# Fitting an antibody to a charged and nonpolar surface of Maeo_1037

This site on the UPF0179 protein Maeo_1037, from Methanococcus aeolicus, mixes nonpolar side chains with arginines and exposed loop backbone. A binder must cover the greasy parts while giving the polar groups partners to replace the water they lose.

Target sequence: MDKRITLIGSKIAKTGNEFIYCGVLEECSECRFKKICHDGLIVGKRYRIVSVRSAKHPCIAYGDGVKVIEVEPSNNFTILIESKKALEGLTLSHSDIQCNNILCKYYNLCHSEGMPEKYKIMELHEKIKCPKGNSLIKATVSTIN

Starting antibody Fv: VH: QVQLQESGPGLVKPSQTLSLTCTVSGYSISEGYYWHWIRQHPGKGLEWIGSIYHTGSTYYNPSLKSLVTISADTSKNQFSLKLSSVTAADTAVYYCARVDWYSGYGDYFDYWGQGTTVTVSS VL: DIQMTQSPSSVSASVGDRVTITCKASQGISSWVAWYQQKPGKAPEPLIYYASTLESGVPSRFSGSGSGTDFTLTISSLQPEDFATYYCQQSNDFPWTFGQGTKLEIK

In silico complex, binder last:
Amino acid sequence: MDKRITLIGSKIAKTGNEFIYCGVLEECSECRFKKICHDGLIVGKRYRIVSVRSAKHPCIAYGDGVKVIEVEPSNNFTILIESKKALEGLTLSHSDIQCNNILCKYYNLCHSEGMPEKYKIMELHEKIKCPKGNSLIKATVSTIN
Amino acid sequence: QVQLQESGPGLVKPSQTLSLTCTVSGYSISEGYYWHWIRQHPGKGLEWIGSIYHTGSTYYNPSLKSLVTISADTSKNQFSLKLSSVTAADTAVYYCARVDWYSGYGDYFDYWGQGTTVTVSS
Amino acid sequence: DIQMTQSPSSVSASVGDRVTITCKASQGISSWVAWYQQKPGKAPEPLIYYASTLESGVPSRFSGSGSGTDFTLTISSLQPEDFATYYCQQSNDFPWTFGQGTKLEIK
């Protein structure tokens, strides 16, 4: 397992919590510690917090400060799939949703980088209102193998 | 080269306040590091006393309760320890130290002063 | 408070010997352990941080290992300058705490 050290807001810095790394915040674009916080993390990748140090550090982006954490990649993904294919426990072959609307708030759930060829549906969540009218449901999926 | 140097009286009477100053050279204490005091009793291990972040936030060892005050004077590039109501149990070598925040996420003491011996005796 | 317990309290060894010093934490601290060397009359100097990362300028005969609660410092072939007292230190939670020390003496 390839652990990485990073920082996260103190309120969500708890062992076992998971998050999706969404990239450098606008507030951090000129931060002198940008590399320490962000290097080695992949945008869109899910990480699990495996340890937390108790000391808080000031951060311009987090009013309650940040804590140093260790993370490792999580095999679970959140994606959008067609509602008619969505059954918990089902194994599906991945197929891309044909949409190039980069301004869509669901874009990253439809176009996840690193998505495996096959996946198992672990949990179904809410249906979403797709701007193109597709019948999509948010799901937590797990890689096979 | 970063250097830390402790200064203060080597002999303090019981019930008085022990006052020590750490002078930092080769680095500005306002650069976002944590600055610490650690002591070592004769024949015993090391004890972390507390720290100050350059913006003034402090952390103290709970075993020293409300007896400890750590402060910083960025205009003099110094930080200081005051320990009130001392007893013979406070006889020790006192070190100031820096924690390397940038490369180690603040997890170990990378520079130490030479240490100053304080004896609490009548 | 997290207690750090070192073993042994002292060891006598000869130049060229392999020495292992252990440190046990009273609760899980991941890899947030540093090791220091202290010679008489001097301040401690860092050897290892994050359980196994050597500080710059530290000879490769020093190594650290462990995760969770059990940690070791190993000196693969003792040199005359290695006779000193060694301390482990945890930085997982405040207050930061040190082991009681291990004195390494010439036989």
């Amino acid at each position: 397992m390839d652990k990485r050290i990073t920082l996260i807001g103190s309120k969500i810095a708890k062992t076992g919590n998971e998050f999706i790394y969404c990239g450098v915040l606008e507030e951090c674009s000129e931060c002198r510690f940008k590399k320490i916080c962000h290097d080695g993390l992949i945008v869109g990748k899910r990480y699990r917090i495996v340890s937390v140090r108790s000391a808080k550090h000031p951060c311009i982006a987090y009013g309650d400060g940040v804590k140093v954490i260790e993370v490792e990649p999580s095999n679970n993904f959140t994606i959008l799939i067609e509602s008619k294919k969505a059954l918990e426990g089902l194994t599906l072959s991945h197929s891309d949703i044909q949409c190039n609307n980069i301004l869509c708030k669901y874009y990253n759930l439809c176009h996840s980088e690193g998505m495996p060829e096959k996946y198992k549906i672990m949990e179904l969540h809410e249906k979403i209102k797709c701007p193109k009218g597709n019948s999509l449901i948010k799901a937590t999926v797990s890689t096979i193998n | 080269q970063v250097q830390l140097q402790e200064s203060g009286p080597g002999l303090v009477k019981p019930s008085q306040t022990l006052s020590l100053t750490c002078t930092v050279s080769g680095y500005s204490i306002s650069e976002g590091y944590y600055w610490h005091w650690i002591r070592q009793h004769p024949g015993k291990g090391l004890e972390w006393i507390g720290s100050i972040y350059h913006t003034g936030s402090t952390y103290y060892n709970p075993s020293l309760k409300s007896l400890v005050t750590i402060s910083a004077d960025t205009s003099k590039n110094q930080f200081s320890l005051k320990l009130s109501s001392v007893t013979a149990a406070d006889t020790a070598v006192y070190y100031c130290a820096r924690v390397d925040w940038y490369s180690g996420y603040g997890d170990y003491f990378d520079y130490w002063g030479q240490g100053t011996t304080v004896t609490v005796s009548s | 408070d997290i207690q750090m317990t070192q073993s042994p309290s002292s060891v006598s060894a000869s130049v060229g010997d392999r020495v292992t010093i252990t440190c046990k934490a009273s609760q899980g601290i991941s890899s947030w352990v540093a090791w220091y060397q202290q010679k008489p009359g001097k301040a401690p100097e860092p050897l290892i941080y994050y359980a196994s990362t050597l500080e710059s300028g530290v000879p490769s005969r020093f190594s650290g290992s462990g995760s969770g609660t059990d940690f070791t410092l190993t000196i693969s072939s003792l040199q005359p300058e290695d006779f000193a007292t060694y301390y482990c230190q945890q930085s997982n939670d405040f207050p930061w705490t040190f082991g009681q020390g291990t004195k390494l003496e010439i036989k």

All structures and binding outcomes here come from a model, with nothing measured in the laboratory. Binder residues are labelled heavy or light, and numbering runs sequentially along each chain instead of following an antibody scheme.

## The light chain and the heavy-chain rim

Step 1 makes heavy Tyr59Asp with light Ser91Asp, and predicted affinity rises. Light Asp91 keeps the backbone hydrogen bond to target Arg53 and adds a salt bridge, pairing opposite charges. Heavy position 59 gives up its hydrogen bond to the backbone of target Lys56. The salt bridge may help, but the two effects cannot be separated. Both replacements enter the best design so far.

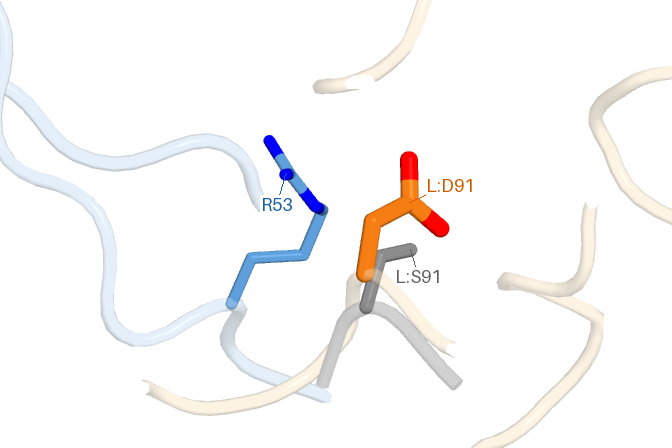
Light Ser91Asp beside target Arg53, with the old side chain gray, the new one orange and the target residue blue. Only one of the repeated predictions is pictured each time, with dashes for its possible hydrogen bonds; the text goes by what most predictions agree on, which may be fewer bonds.

Step 2, heavy His54Tyr/Tyr102Glu, leaves predicted binding essentially unchanged. Heavy Tyr54 rests against target Arg32, where histidine had no lasting contact. Heavy position 102 stops packing against target Arg32 and Phe33 and only grazes target Lys35. Gains and losses may cancel, and the pair is set aside.

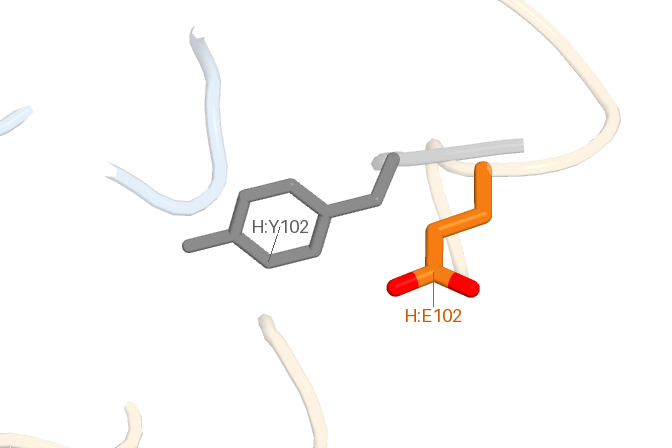
Heavy Tyr102Glu, with the old binder laid onto the new pose and no target residue near enough to draw.

With step 3, light Trp32Arg, the design is predicted to bind far more weakly. The tryptophan covers target Ile5, Arg53 and Val68, whereas the arginine variant cannot be placed reliably. Trading a broad ring for a positive charge probably sacrifices nonpolar packing and repels target Arg53. Tryptophan stays.

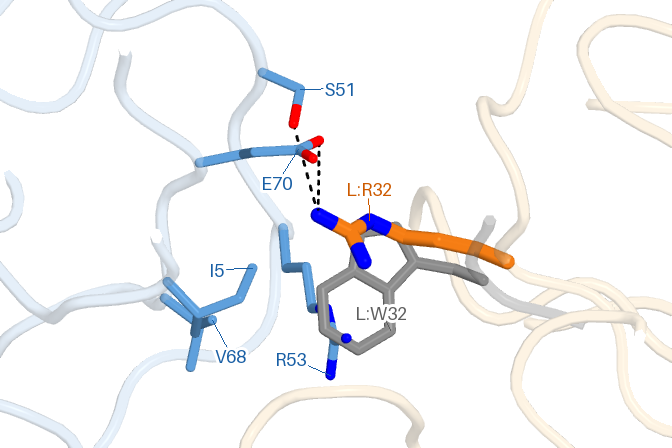
Light Trp32Arg among target Ile5, Ser51, Arg53, Val68 and Glu70.

Step 4 introduces light Asp91Ala/Phe94Trp/Trp96Tyr, and predicted affinity falls sharply. Beforehand, light Asp91 pairs with target Arg53, while light Phe94 and Trp96 lie against target Ala55. Afterward, the model finds no dependable arrangement. Removing the charge while resizing both rings may spoil the fit to this target loop, but no single replacement can be blamed. None is kept.

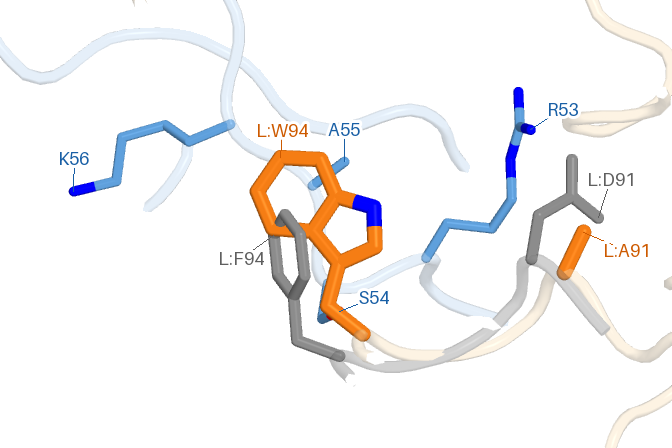
Light Asp91Ala/Phe94Trp beside target Arg53, Ser54, Ala55 and Lys56.

## The heavy-chain loops and light position 91

Step 5 takes heavy Tyr102Glu alone, and the design is predicted to bind slightly better. The tyrosine's packing against target Arg32 and Phe33 disappears, and glutamate finds no stable partner. Target Arg53 gains a hydrogen bond to the backbone of heavy Tyr105 but loses its salt bridge to light Asp91. These contacts do not readily explain the gain, although negative charge may suit so basic a site. Heavy Glu102 is carried forward.

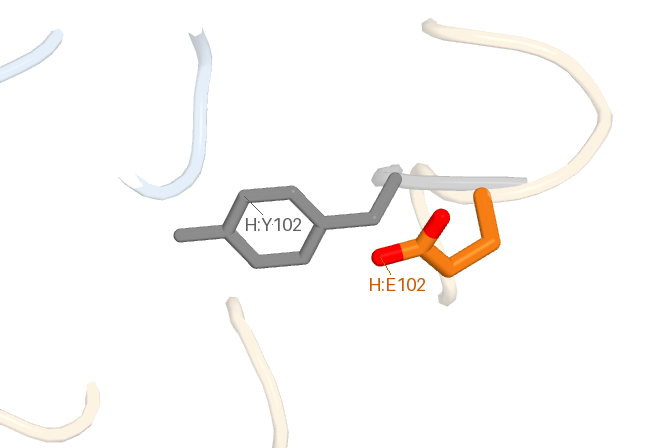
Heavy Tyr102Glu, with the old binder overlaid on the new pose and no target residue within drawing range.

After step 6, heavy His54Tyr/Thr55Tyr, predicted affinity is about the same. In the best design so far, heavy His54 already packs against and hydrogen-bonds to target Arg32, and tyrosine does likewise. Heavy Tyr55 reaches target Pro58 as heavy Tyr53 leaves it, suggesting that one ring merely takes over from another. Neither replacement is retained.

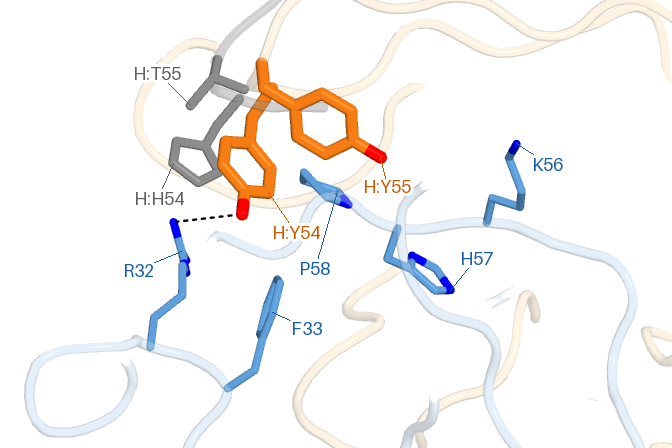
Heavy His54Tyr/Thr55Tyr with target Arg32, Phe33, Lys56, His57 and Pro58.

Step 7 combines heavy Ser103Asp/Gly104Ala with light Asp91Ala, and predicted binding holds roughly steady. Heavy position 103 still has no regular partner, and heavy Ala104 only brushes target Ile36. Light Ala91 preserves the hydrogen bond to target Arg53, which uses the binder's backbone. Little changes at the interface, and the best design so far stands.

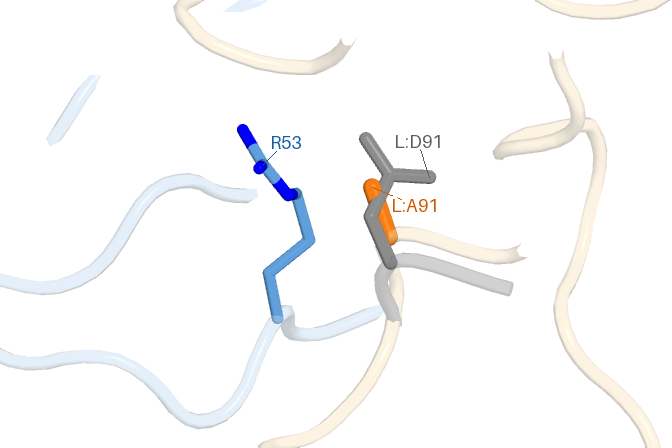
Light Asp91Ala next to target Arg53.

Step 8, heavy His54Tyr with light Asp91Ala, is predicted to bind worse. Heavy Tyr54 still lies against target Arg32 but lacks the histidine's hydrogen bond. Light Ala91 keeps its backbone bond, while heavy Tyr105 loses contact with target Ile36 and Arg53. These losses may outweigh new contacts around target Arg53 and Ser54. The pair is dropped.

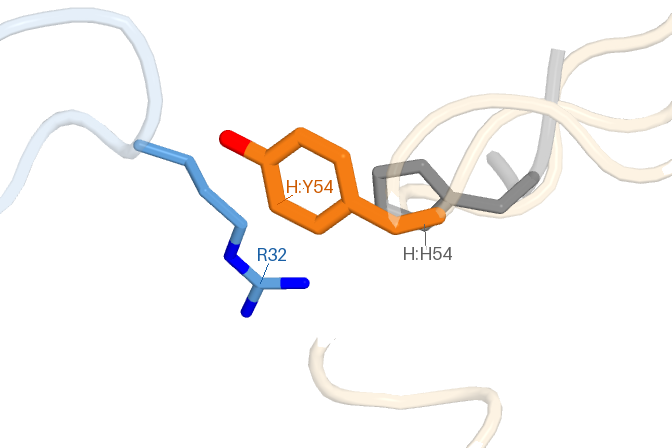
Heavy His54Tyr beside target Arg32.

In step 9, heavy Thr55Tyr with light Asp91Ala, predicted binding is reduced. The tyrosine reaches target Pro58 and Ile60, which threonine did not, and light position 91 retains its backbone bond. However, heavy Trp101 leaves target Val68, and heavy Asp107 loses a salt bridge to target Arg53. Extra packing at the edge apparently fails to repay losses nearer the center, and neither replacement is kept.

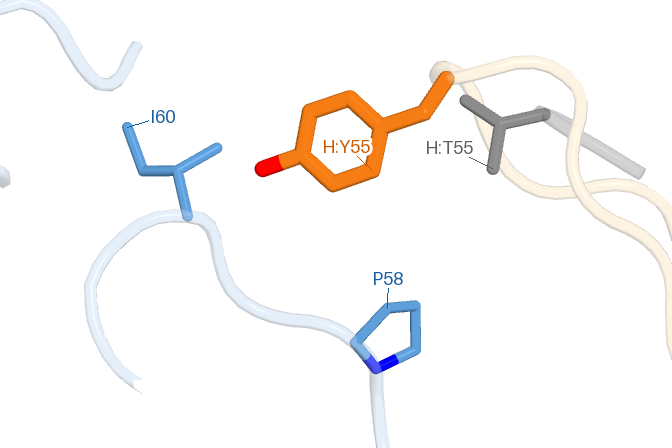
Heavy Thr55Tyr with target Pro58 and Ile60.

## The loops facing target Arg32 and Ala55

Step 10 pairs heavy Gly32Glu with light Phe94Leu, and predicted affinity hardly moves. The glutamate adds packing and a salt bridge to an existing backbone bond with target Arg32. Light Leu94 maintains the backbone bond to target Ser54. Meanwhile, heavy Tyr105 lets go of target Ile36 and Arg53, which may offset the new charge pair. The best design so far remains.

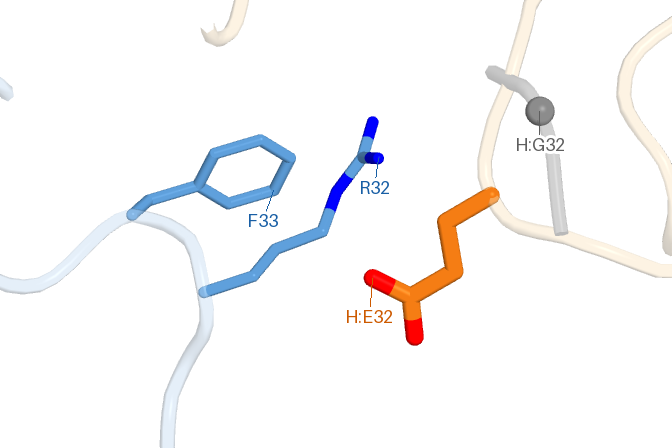
Heavy Gly32Glu near target Arg32 and Phe33, with the old binder laid onto the new pose.

Step 11 makes heavy His54Tyr with light Asp91Ser/Phe94Tyr, and the result is predicted to bind more tightly. Light Tyr94 exchanges a backbone bond to target Ser54 for packing against target Ala55, whose methyl group suits an aromatic face. Light Asp93 now hydrogen-bonds to target Ser54. Light position 91, serine once more, keeps its backbone bond to target Arg53, and heavy Gly106 gains one.

Heavy Tyr54 packs against target Arg32 without the histidine's hydrogen bond. It brought no gain in earlier combinations, so the light-chain changes may matter, although none is isolated. All three replacements are carried forward.

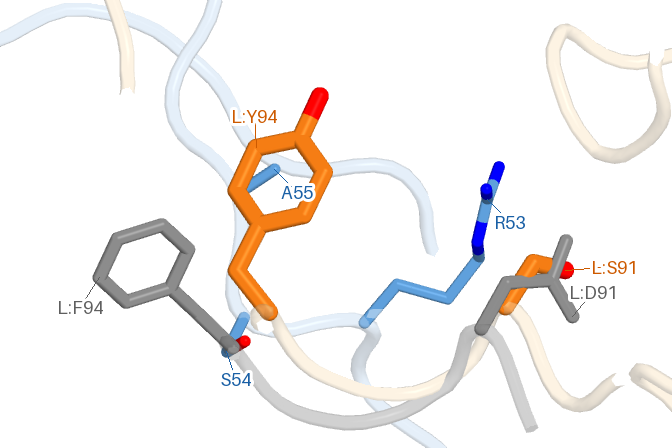
Light Asp91Ser/Phe94Tyr alongside target Arg53, Ser54 and Ala55.

## The nonpolar patch and its borders

With step 12, heavy Trp101Leu and light Asp93Leu, predicted affinity falls steeply. Heavy Trp101 spans target Phe33, Ile36, His57 and Val68, and the smaller leucine no longer reaches the valine. Light Leu93 has no side-chain group to hydrogen-bond with target Ser54 and scarcely meets it. Either loss could contribute, and both replacements are discarded.

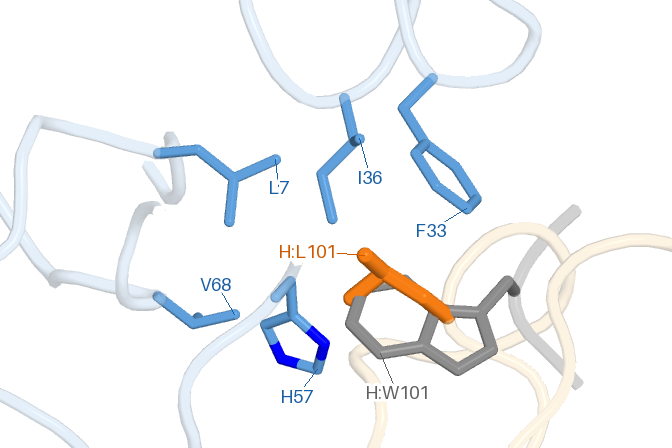
Heavy Trp101Leu among target Leu7, Phe33, Ile36, His57 and Val68.

Step 13, heavy Thr55Tyr with light Ser91Ala, is less likely to bind, by the model. Unlike threonine, heavy Tyr55 hydrogen-bonds to target His57 and covers target Pro58. Yet heavy Tyr53 loses target Phe33 and Pro58, and heavy Trp101 loses target His57. The new ring may compete with existing ones, though light Ala91 could also contribute despite keeping its backbone bond. The pair is not retained.

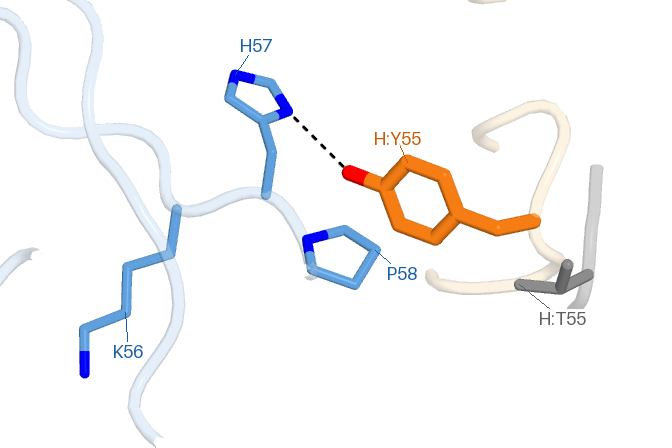
Heavy Thr55Tyr beside target Lys56, His57 and Pro58.

Step 14 joins heavy Gly106Ser to light Ser91Ala, and predicted binding is greatly reduced. The backbone bond from heavy Gly106 to target Arg53 gives way to a glancing contact, while that from light position 91 survives. Heavy Asp107 gains a salt bridge to target Arg53, but contacts with target Arg32 and Phe33 are lost elsewhere. Glycine may allow a loop shape that serine disfavors, although the alanine's share is unknown. Neither replacement is kept.

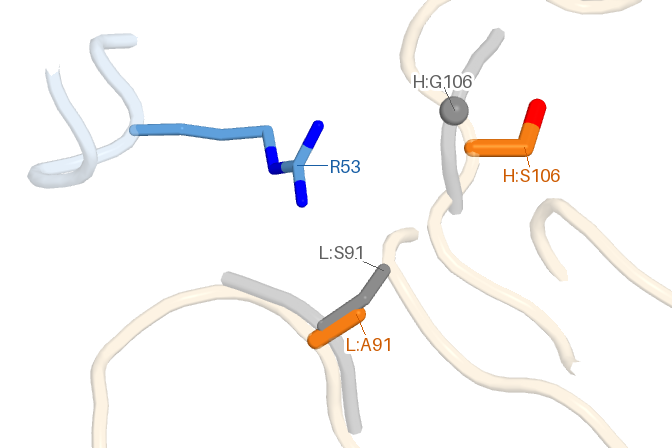
Heavy Gly106Ser and light Ser91Ala around target Arg53.

## The whole interface

The best design overall comes from step 11 and differs from the start by heavy His54Tyr/Tyr59Asp/Tyr102Glu and light Phe94Tyr. It is predicted to bind far better than the starting antibody, with moderate confidence in the modelled interface.

Final sequences: VH: QVQLQESGPGLVKPSQTLSLTCTVSGYSISEGYYWHWIRQHPGKGLEWIGSIYYTGSTDYNPSLKSLVTISADTSKNQFSLKLSSVTAADTAVYYCARVDWESGYGDYFDYWGQGTTVTVSS VL: DIQMTQSPSSVSASVGDRVTITCKASQGISSWVAWYQQKPGKAPEPLIYYASTLESGVPSRFSGSGSGTDFTLTISSLQPEDFATYYCQQSNDYPWTFGQGTKLEIK

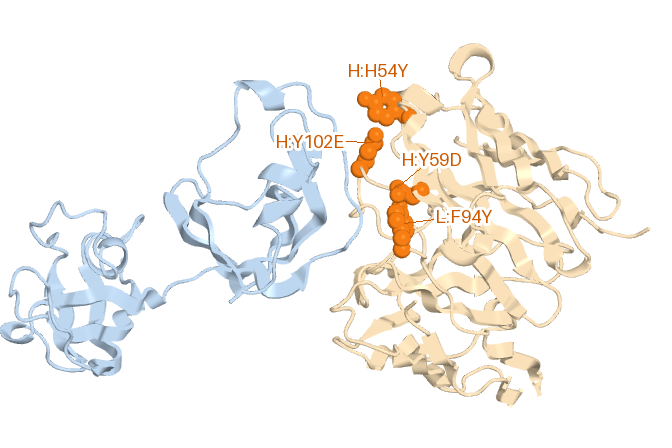
The final complex, with the target pale blue, the binder pale orange and side chains that differ from the start as orange spheres.

The predictions favor large aromatic side chains over the nonpolar surface: heavy Trp101 across target Phe33, Ile36, His57 and Val68, and light Trp32 over target Ile5, Arg53 and Val68. Tyrosines surround them, with heavy Tyr33, Tyr53 and Tyr54 around target Arg32 and Phe33, light Tyr50 at target Ile5 and Glu70, and light Tyr94 at target Ala55.

For target Arg53, they favor backbone hydrogen bonds from heavy Tyr105, heavy Gly106 and light Ser91, while light Asn92 and Asp93 hold target Ser54. Glutamate is slightly preferred to tyrosine at heavy position 102, but added salt bridges do not reliably improve predicted binding.

The clearest thing to avoid is arginine at light position 32. Evidence from combined replacements also argues against shrinking heavy Trp101, making light Asp93 nonpolar, giving heavy Gly106 a side chain, or placing tyrosine at heavy position 55 or alanine at light position 91.